# A nanobody interface with a LuxR-type helix-turn-helix protein

The target is an HTH LuxR-type domain-containing protein from the Terrabacteria group, possibly a single domain of it. Its binding site combines an extended N-terminal segment with a helical surface and the loop near the C-terminus.

Target sequence: MKENEYTHKPLLTKREREVFELLVQDKTTKEIASELFISEKTVRNHISNAMQKLGVKGRSQAVVELLRMGELKL

Starting nanobody: EVQLVESGGGLVQPGGSLRLSCAASGFTIINGDYIGWVRRAPGKGEELVARIYTGVGYTSYADSVKGRFTISADISKNTAYLQMNSLRVEDTAVYYCAKLEPLGIPGRFRVEYWGQGTLVTVSS

Structure prediction before any mutation:
């Protein structure tokens, strides 16, 4: 009977996770864009989309909540 | 002692609705807890159908119930809920409330505490 582990779809998409993983390394939007081969606007859109899903107003709070939720690791 | 006590199960016709409750004791549902509902049907295994992260209130659902089930929590009553609408025969199962622990891999959870279960039967 007892499975003890379960999987659900993560809050962050793959690209959103890549962006936030670099944010926790103290990378700037420009550095993230360069590393991921996307525009700075696209980086900001990924951050904004994650913030909207979380219902938070700032990227710092988003990082804190994502870490607490287990969606992001240091 | 941590306890999760489910209620609200029963017999309902297809297309009907039920609301399950999960009263917690031995801990307080506050910001930062994961609560979920796992169902088990004979011959079909176990499925985490819904979870809520009580901090910012983020919810997630299995594809099989998305759009029909809604999980919520009322911190003042230390209780979580599962609203089940548009019920189908396939939703027949024992529904367990569970306190979940994230495993550090996105989307993966371990059950920290199980409730005793409440039976939902969807039948004509």
């Amino acid at each position: 009977m007892k499975e003890n582990e379960y999987t659900h779809k993560p809050l962050l998409t793959k690209r959103e996770r890549e962006v936030f993983e670099l944010l926790v390394q103290d990378k700037t939007t420009k550095e993230i864009a360069s590393e991921l081969f996307i525009s700075e606007k696209t980086v900001r859109n990924h951050i904004s989309n994650a913030m909207q899903k979380l219902g938070v107003k700032g990227r710092s709070q988003a990082v804190v909540e994502l870490l607490r939720m287990g969606e992001l690791k240091l | 002692e941590v306890q999760l006590v489910e209620s609200g199960g029963g017999l309902v016709q297809p297309g009907g609705s039920l609301r399950l409750s999960c009263a917690a004791s031995g801990f307080t549902i506050i910001n930062g807890d994961y609560i979920g509902w796992v169902r088990r049907a004979p011959g079909k295994g176990e499925e985490l159908v819904a979870r809520i992260y009580t901090g910012v209130g983020y919810t997630s659902y299995a594809d099989s119930v998305k759009g029909r089930f809604t999980i919520s929590a009322d911190i003042s009553k230390n209780t979580a809920y599962l609203q089940m609408n548009s019920l189908r025969v396939e939703d027949t199962a024992v529904y367990y409330c569970a306190k979940l622990e994230p495993l550090g891999i996105p989307g993966r959870f371990r059950v920290e505490y199980w409730g005793q279960g409440t039976l939902v039967t969807v039948s004509s």

All structures and binding outcomes described here are computed, and none is measured. Numbering is sequential along each chain, without an antibody scheme. Every edit is made to the binder, and each variant is compared with the template, the best design so far.

## CDR1 and CDR2 against the helical surface

Together, p.Asn31Ser and p.Tyr34Asn are predicted to be advantageous, and this variant becomes the template. Position 31 of CDR1 has no stable contact before or after. Tyr34 lies against target Met69 and hydrogen-bonds to its backbone, whereas Asn34 only grazes Arg68 and Met69. Binder Tyr53 gains packing with target Glu65 and Arg68, so a smaller neighbour may let it settle, although neither edit is isolated.

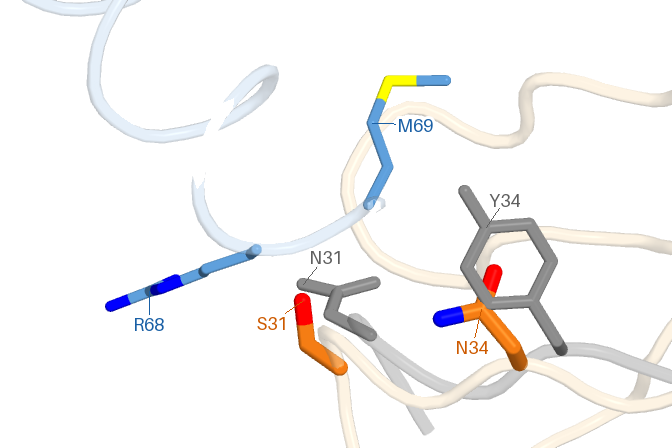
Edits p.Tyr34Asn and p.Asn31Ser near target Arg68 and Met69, with old side chains gray, new ones orange and target residues blue. Only one of the repeated predictions is pictured each time, with dashes for its possible hydrogen bonds; the text counts only contacts that most of the models share.

The pair p.Ile30Thr and p.Tyr58His comes out ahead in the prediction and is carried forward. Position 30 makes no lasting contact, and His58 in CDR2 covers target Leu11 and Met69 as tyrosine does, so these contacts leave the gain unexplained. In this template, binder Asn34 hydrogen-bonds to the backbone of target Arg68.

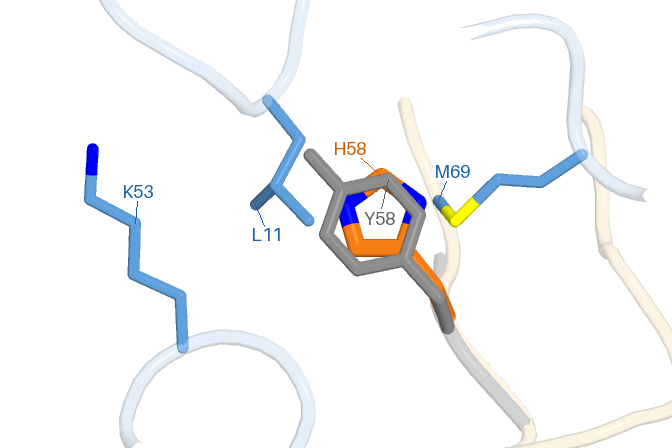
Edit p.Tyr58His beside target Leu11, Lys53 and Met69.

In CDR2, p.Tyr53Trp is predicted to diminish binding. Tryptophan keeps the hydrogen bond to target Glu65 and contact with Arg68 and Met69, but no longer rests against Glu65, and binder Asn34 loses its hydrogen bond. The larger ring may disturb the local fit.

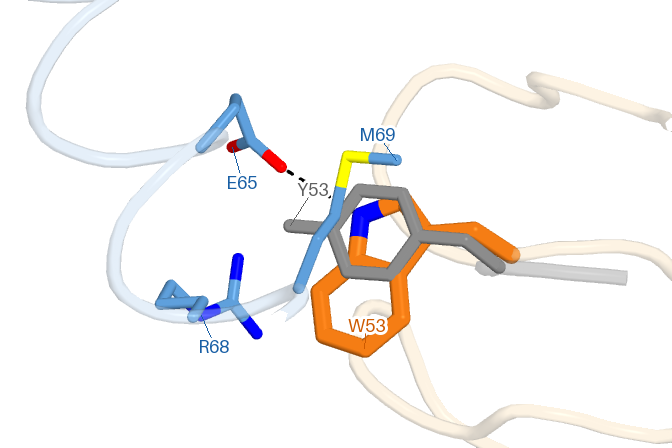
Edit p.Tyr53Trp beside target Glu65, Arg68 and Met69.

## CDR3 along the N-terminal strand

Combining p.Pro102Ser with p.Val111Tyr is predicted to be severely damaging. Val111 pairs its backbone with target Asn4 and sits against Tyr6, while Tyr111 merely brushes Lys2. Framework Val38 and Glu46 also lose target Tyr6, and Ser102 loosens the contact with target Gly70. Crowding around Tyr6 is a plausible cause, but either edit could contribute.

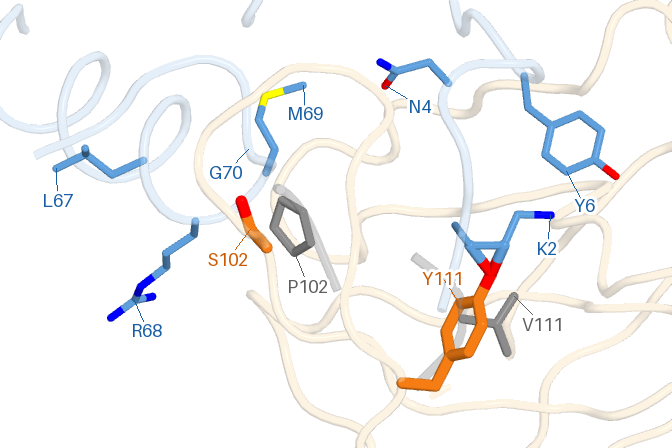
Edits p.Val111Tyr and p.Pro102Ser with target Lys2, Asn4, Tyr6 and Gly70.

The p.Phe109Asn variant comes out behind in the prediction. Backbone pairing with target Tyr6 survives and asparagine adds a hydrogen bond to target His8, but framework Leu48 loses its own bond to that histidine. A new polar contact may thus rearrange a network without improving it.

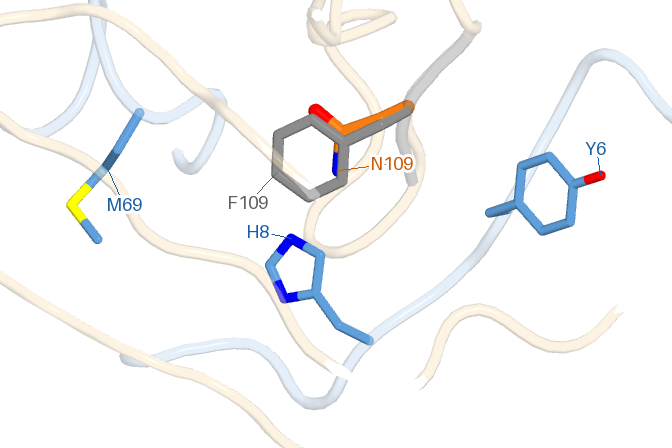
Edit p.Phe109Asn near target Tyr6, His8 and Met69.

Introducing p.Arg108Thr and p.Phe109Lys is predicted to diminish binding sharply. The salt bridge from Arg108 to target Glu5 and the backbone bond from Phe109 to target Tyr6 both disappear. Neither replacement finds a lasting partner, and the nanobody docks differently, suggesting that this stretch helps set its orientation.

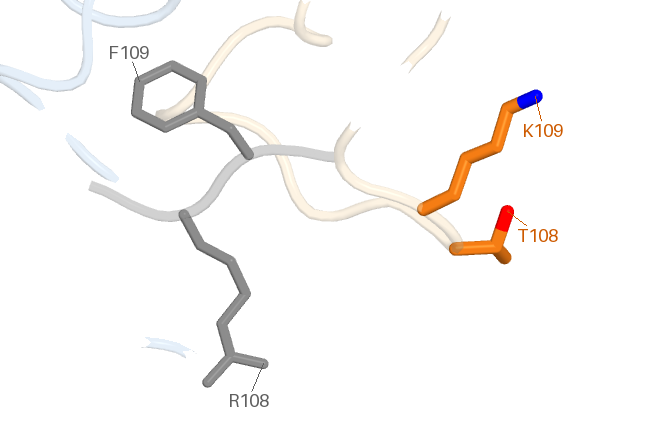
Edits p.Phe109Lys and p.Arg108Thr, with the old binder overlaid on the new pose and no target residue near enough to draw.

## The surface between strand and helix

The edits p.Asn34Thr and p.His58Tyr are predicted to be tolerated, with no clear change, and the template stays. Thr34 gives up the bond to target Arg68, while binder Ser31 gains one through its backbone, perhaps in compensation. Either ring at position 58 covers target Leu11 and Met69.

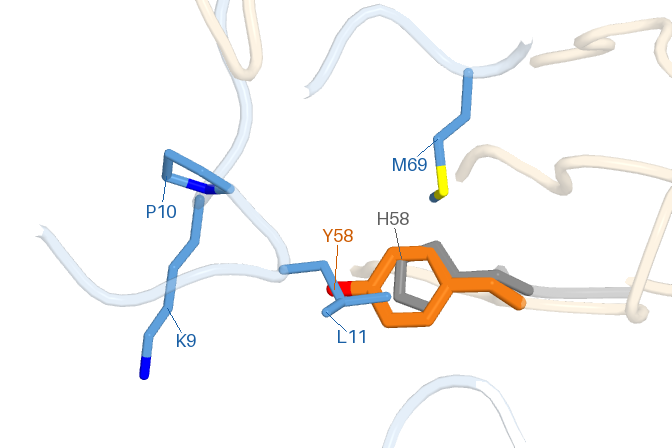
Edit p.His58Tyr near target Lys9, Pro10, Leu11 and Met69.

In CDR3, p.Pro106Asn is predicted to be damaging. Proline nestles against target Pro10 and Arg17, whereas asparagine makes only glancing contact with these and nearby residues. A polar amide probably suits this patch less well than a hydrocarbon ring.

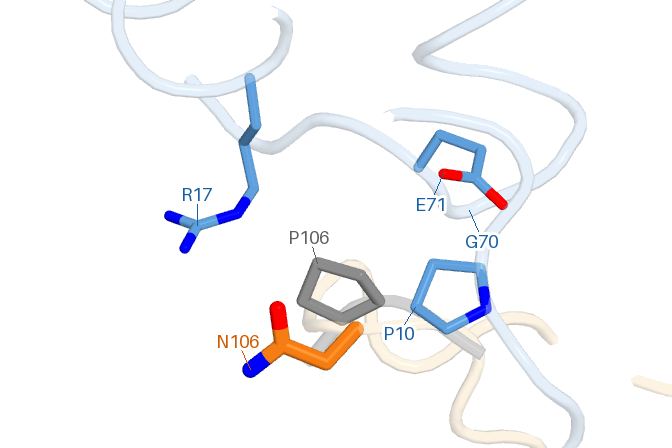
Edit p.Pro106Asn near target Pro10, Arg17, Gly70 and Glu71.

At the same position, p.Pro106Ile comes out level in the prediction and is not retained. Isoleucine preserves contact with target Pro10 and Arg17 and extends to Glu71 and Leu72. Taken with the asparagine result, this suggests that nonpolar packing matters more here than proline's rigidity.

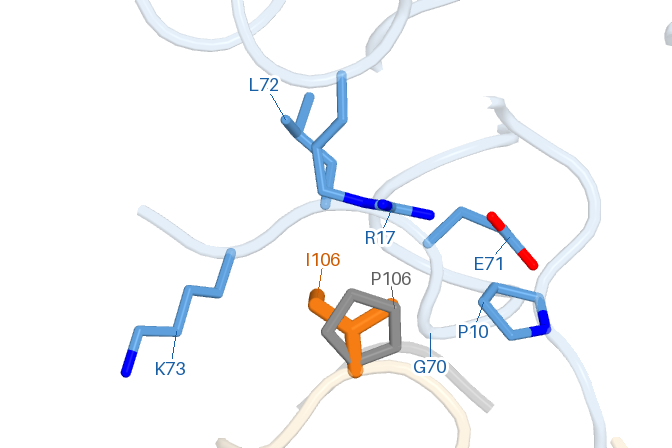
Edit p.Pro106Ile near target Pro10, Arg17, Glu71 and Leu72.

## Around target Glu65

The CDR2 edit p.Val56Asn is predicted to weaken binding. Valine leans against target Glu65, while asparagine only skims Leu54, Glu65 and Met69. Glutamate has a short hydrocarbon stem, which may explain why a nonpolar neighbour suits it.

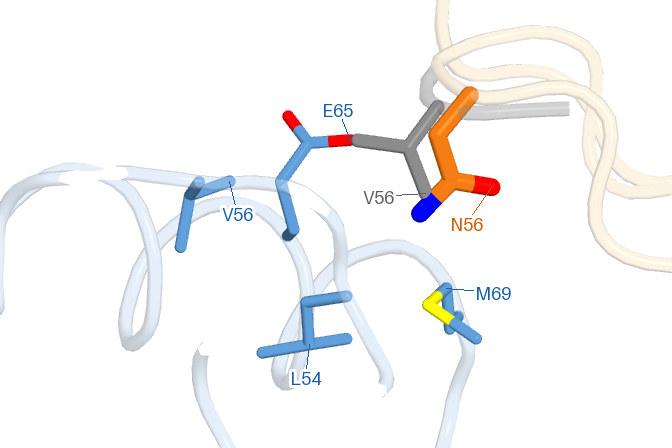
Edit p.Val56Asn near target Leu54, Glu65 and Met69.

With p.Tyr53Phe and p.Gly104Glu, the variant falls far behind in the prediction. Phenylalanine still meets target Arg68 and Met69 but, lacking the hydroxyl, loses Glu65. In CDR3, Glu104 stays as marginal to target Lys73 as glycine is. Both the missing hydrogen bond and the loss of glycine's flexibility could matter.

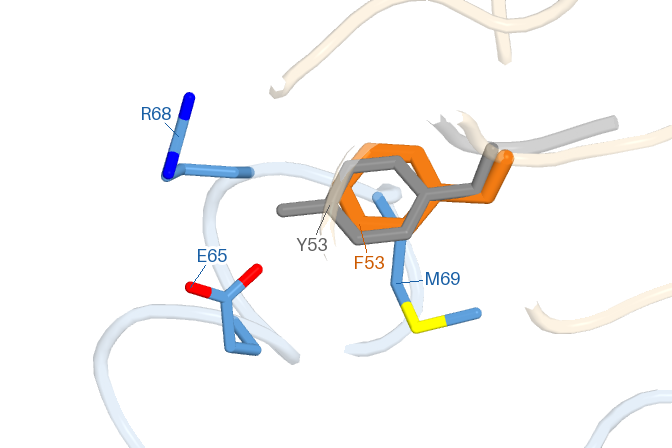
Edit p.Tyr53Phe beside target Glu65, Arg68 and Met69.

The combination of p.Tyr53Ser and p.Pro102Thr is predicted to be damaging. Ser53 loses target Glu65 and Arg68 and scarcely reaches Met69, while Thr102 adds target Met69 to its Gly70 contact. Serine's hydroxyl presumably sits too close to the backbone to replace tyrosine's, though the two effects are not separated.

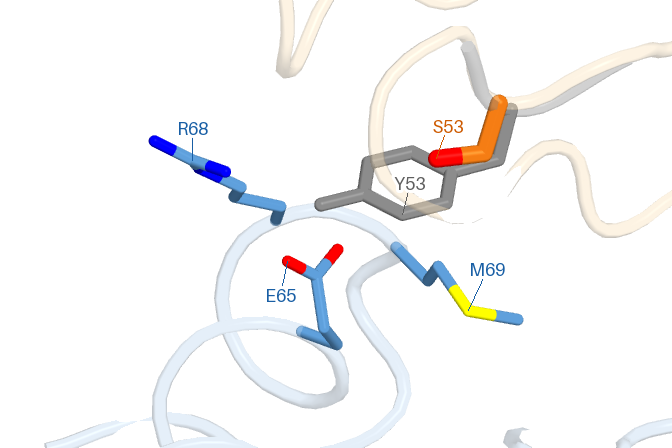
Edit p.Tyr53Ser with target Glu65, Arg68 and Met69.

A variant carrying p.Gly32Ser and p.Gly55Ser comes out behind in the prediction. Ser55 gains a hydrogen bond to target Glu65 and Ser32 remains at the fringe of target Arg68, but binder Asn34 loses its bond to Arg68. One or both glycines may permit loop conformations that serine disfavors.

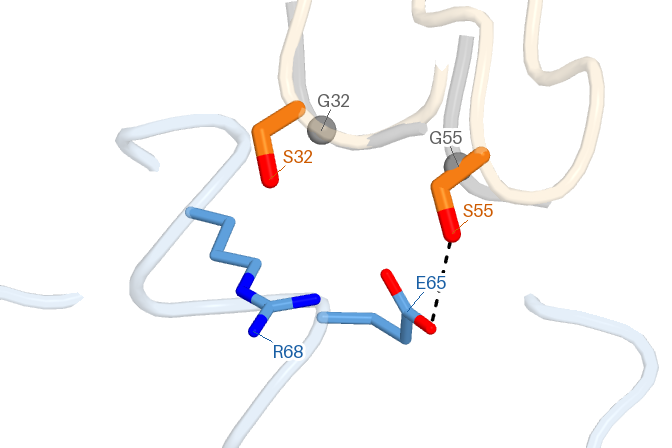
Edits p.Gly55Ser and p.Gly32Ser near target Glu65 and Arg68.

## Side chains facing the N-terminal segment

Pairing p.His58Trp with p.Val111Gln is predicted to diminish binding greatly. Trp58 retains target Leu11 and Met69, and Gln111 keeps valine's contacts while adding a hydrogen bond to target Tyr6. However, binder Trp114 loses Tyr6 and binder Arg110 loses target Asn4. Disturbed packing along the strand may be responsible, but a cost from the bulkier Trp58 cannot be excluded.

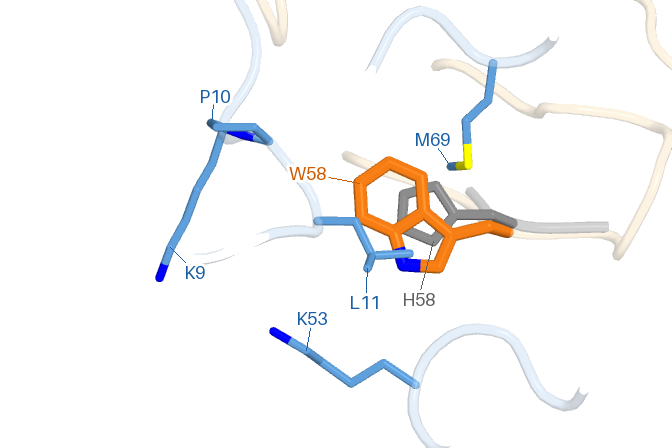
Edit p.His58Trp near target Leu11, Lys53 and Met69.

The CDR3 edit p.Leu103Tyr is predicted to boost binding and enters the template. Both side chains lie against target Glu5, where tyrosine's broad ring and polar tip may fit better. Framework Glu46 and Tyr96 gain contact with target Lys2, and Glu46 bonds to the backbone of target Glu3. These gains appear to outweigh losing the Arg108 salt bridge and the contact of binder Pro106 with target Pro10.

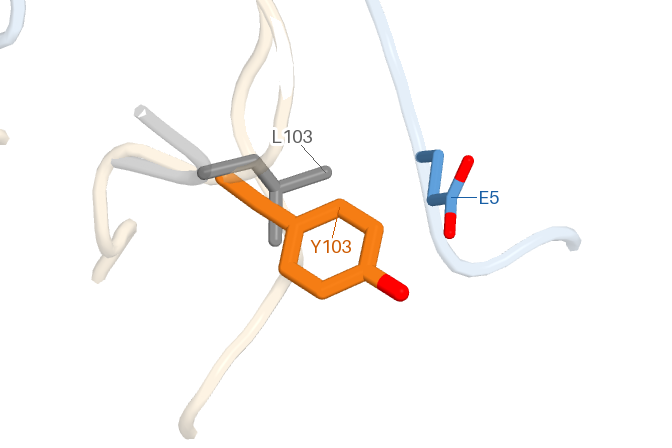
Edit p.Leu103Tyr beside target Glu5.

On its own, p.Val111Tyr is predicted to be highly damaging. The backbone bond to target Asn4 and the packing against Tyr6 are lost, and framework Val38 also parts from Tyr6. This edit is therefore sufficient for a large loss, probably because the ring cannot fit the space that valine fills.

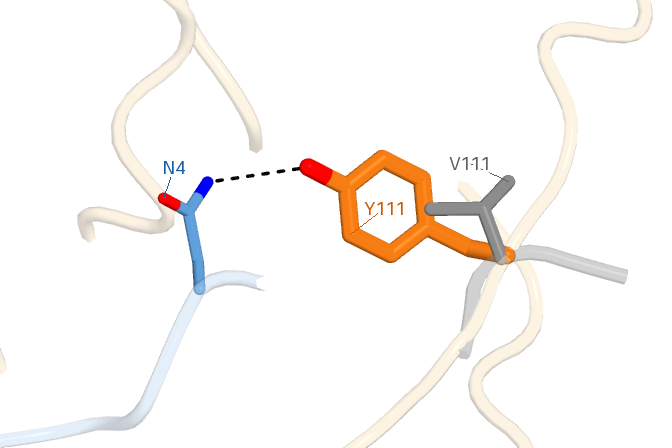
Edit p.Val111Tyr near target Asn4, with the old binder overlaid on the new pose.

## The CDR2 loop and its neighbours

The variant with p.Thr54Pro and p.His58Tyr comes out far behind in the prediction. Thr54 has no stable target contact and His58 covers target Leu11 and Met69, but the edited binder cannot be placed reliably, so its contacts are unknown. Since earlier designs accommodate Tyr58, backbone distortion by proline is the likelier cause.

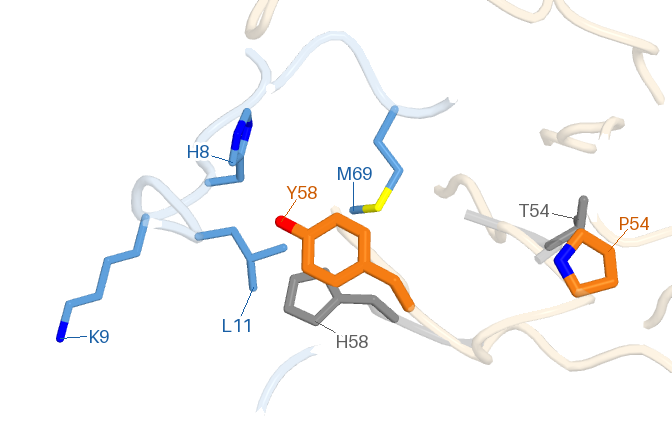
Edits p.His58Tyr and p.Thr54Pro with target His8, Lys9, Leu11 and Met69.

Applying p.Ser31Ala and p.Val56Pro is predicted to reduce binding steeply. Ala31 turns a faint contact with target Arg68 into a backbone hydrogen bond, while Pro56 hardly reaches target Glu65, against which valine rests. Proline lacks an amide hydrogen and restricts the backbone, so it may reshape CDR2, although its effect is not isolated.

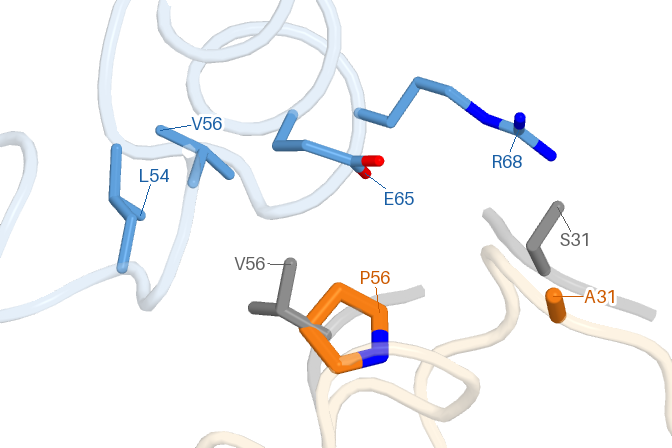
Edits p.Val56Pro and p.Ser31Ala near target Leu54, Glu65 and Arg68.

## The interface as a whole

The best design carries p.Ile30Thr, p.Asn31Ser, p.Tyr34Asn, p.Tyr58His and p.Leu103Tyr. It comes out far ahead of the starting nanobody in the prediction, with moderate confidence in the modelled interface.

Final sequence: EVQLVESGGGLVQPGGSLRLSCAASGFTITSGDNIGWVRRAPGKGEELVARIYTGVGHTSYADSVKGRFTISADISKNTAYLQMNSLRVEDTAVYYCAKLEPYGIPGRFRVEYWGQGTLVTVSS

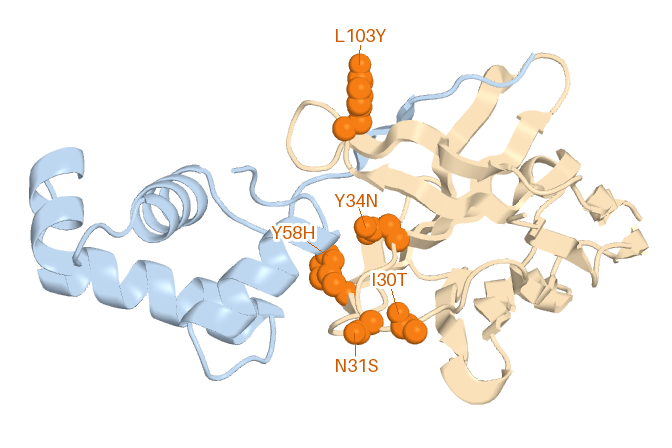
The final complex, with the target pale blue, the binder pale orange and side chains that differ from the start as orange spheres.

The predictions favor a binder whose CDR3 residues 107, 109 and 111 pair backbone to backbone with target His8, Tyr6 and Asn4. Compact Val111 and framework Val38, Glu46, Leu48 and Trp114 surround target Tyr6. Elsewhere in CDR3, they favor phenylalanine at 109, tyrosine at 103 and nonpolar proline or isoleucine at 106. Against the helical surface, they favor binder Tyr53, whose ring and hydroxyl span target Glu65, Arg68 and Met69, together with valine at 56, histidine or tyrosine at 58, and probably a small polar residue at 34.

They disfavor a bulky ring at binder position 111 and asparagine at 56, 106 or 109. On the less direct evidence of paired edits, they also disfavor proline in CDR2, replacing the loop glycines tested, and changing 108 and 109 together. An added hydrogen bond is not expected to help when it costs existing packing or backbone contacts.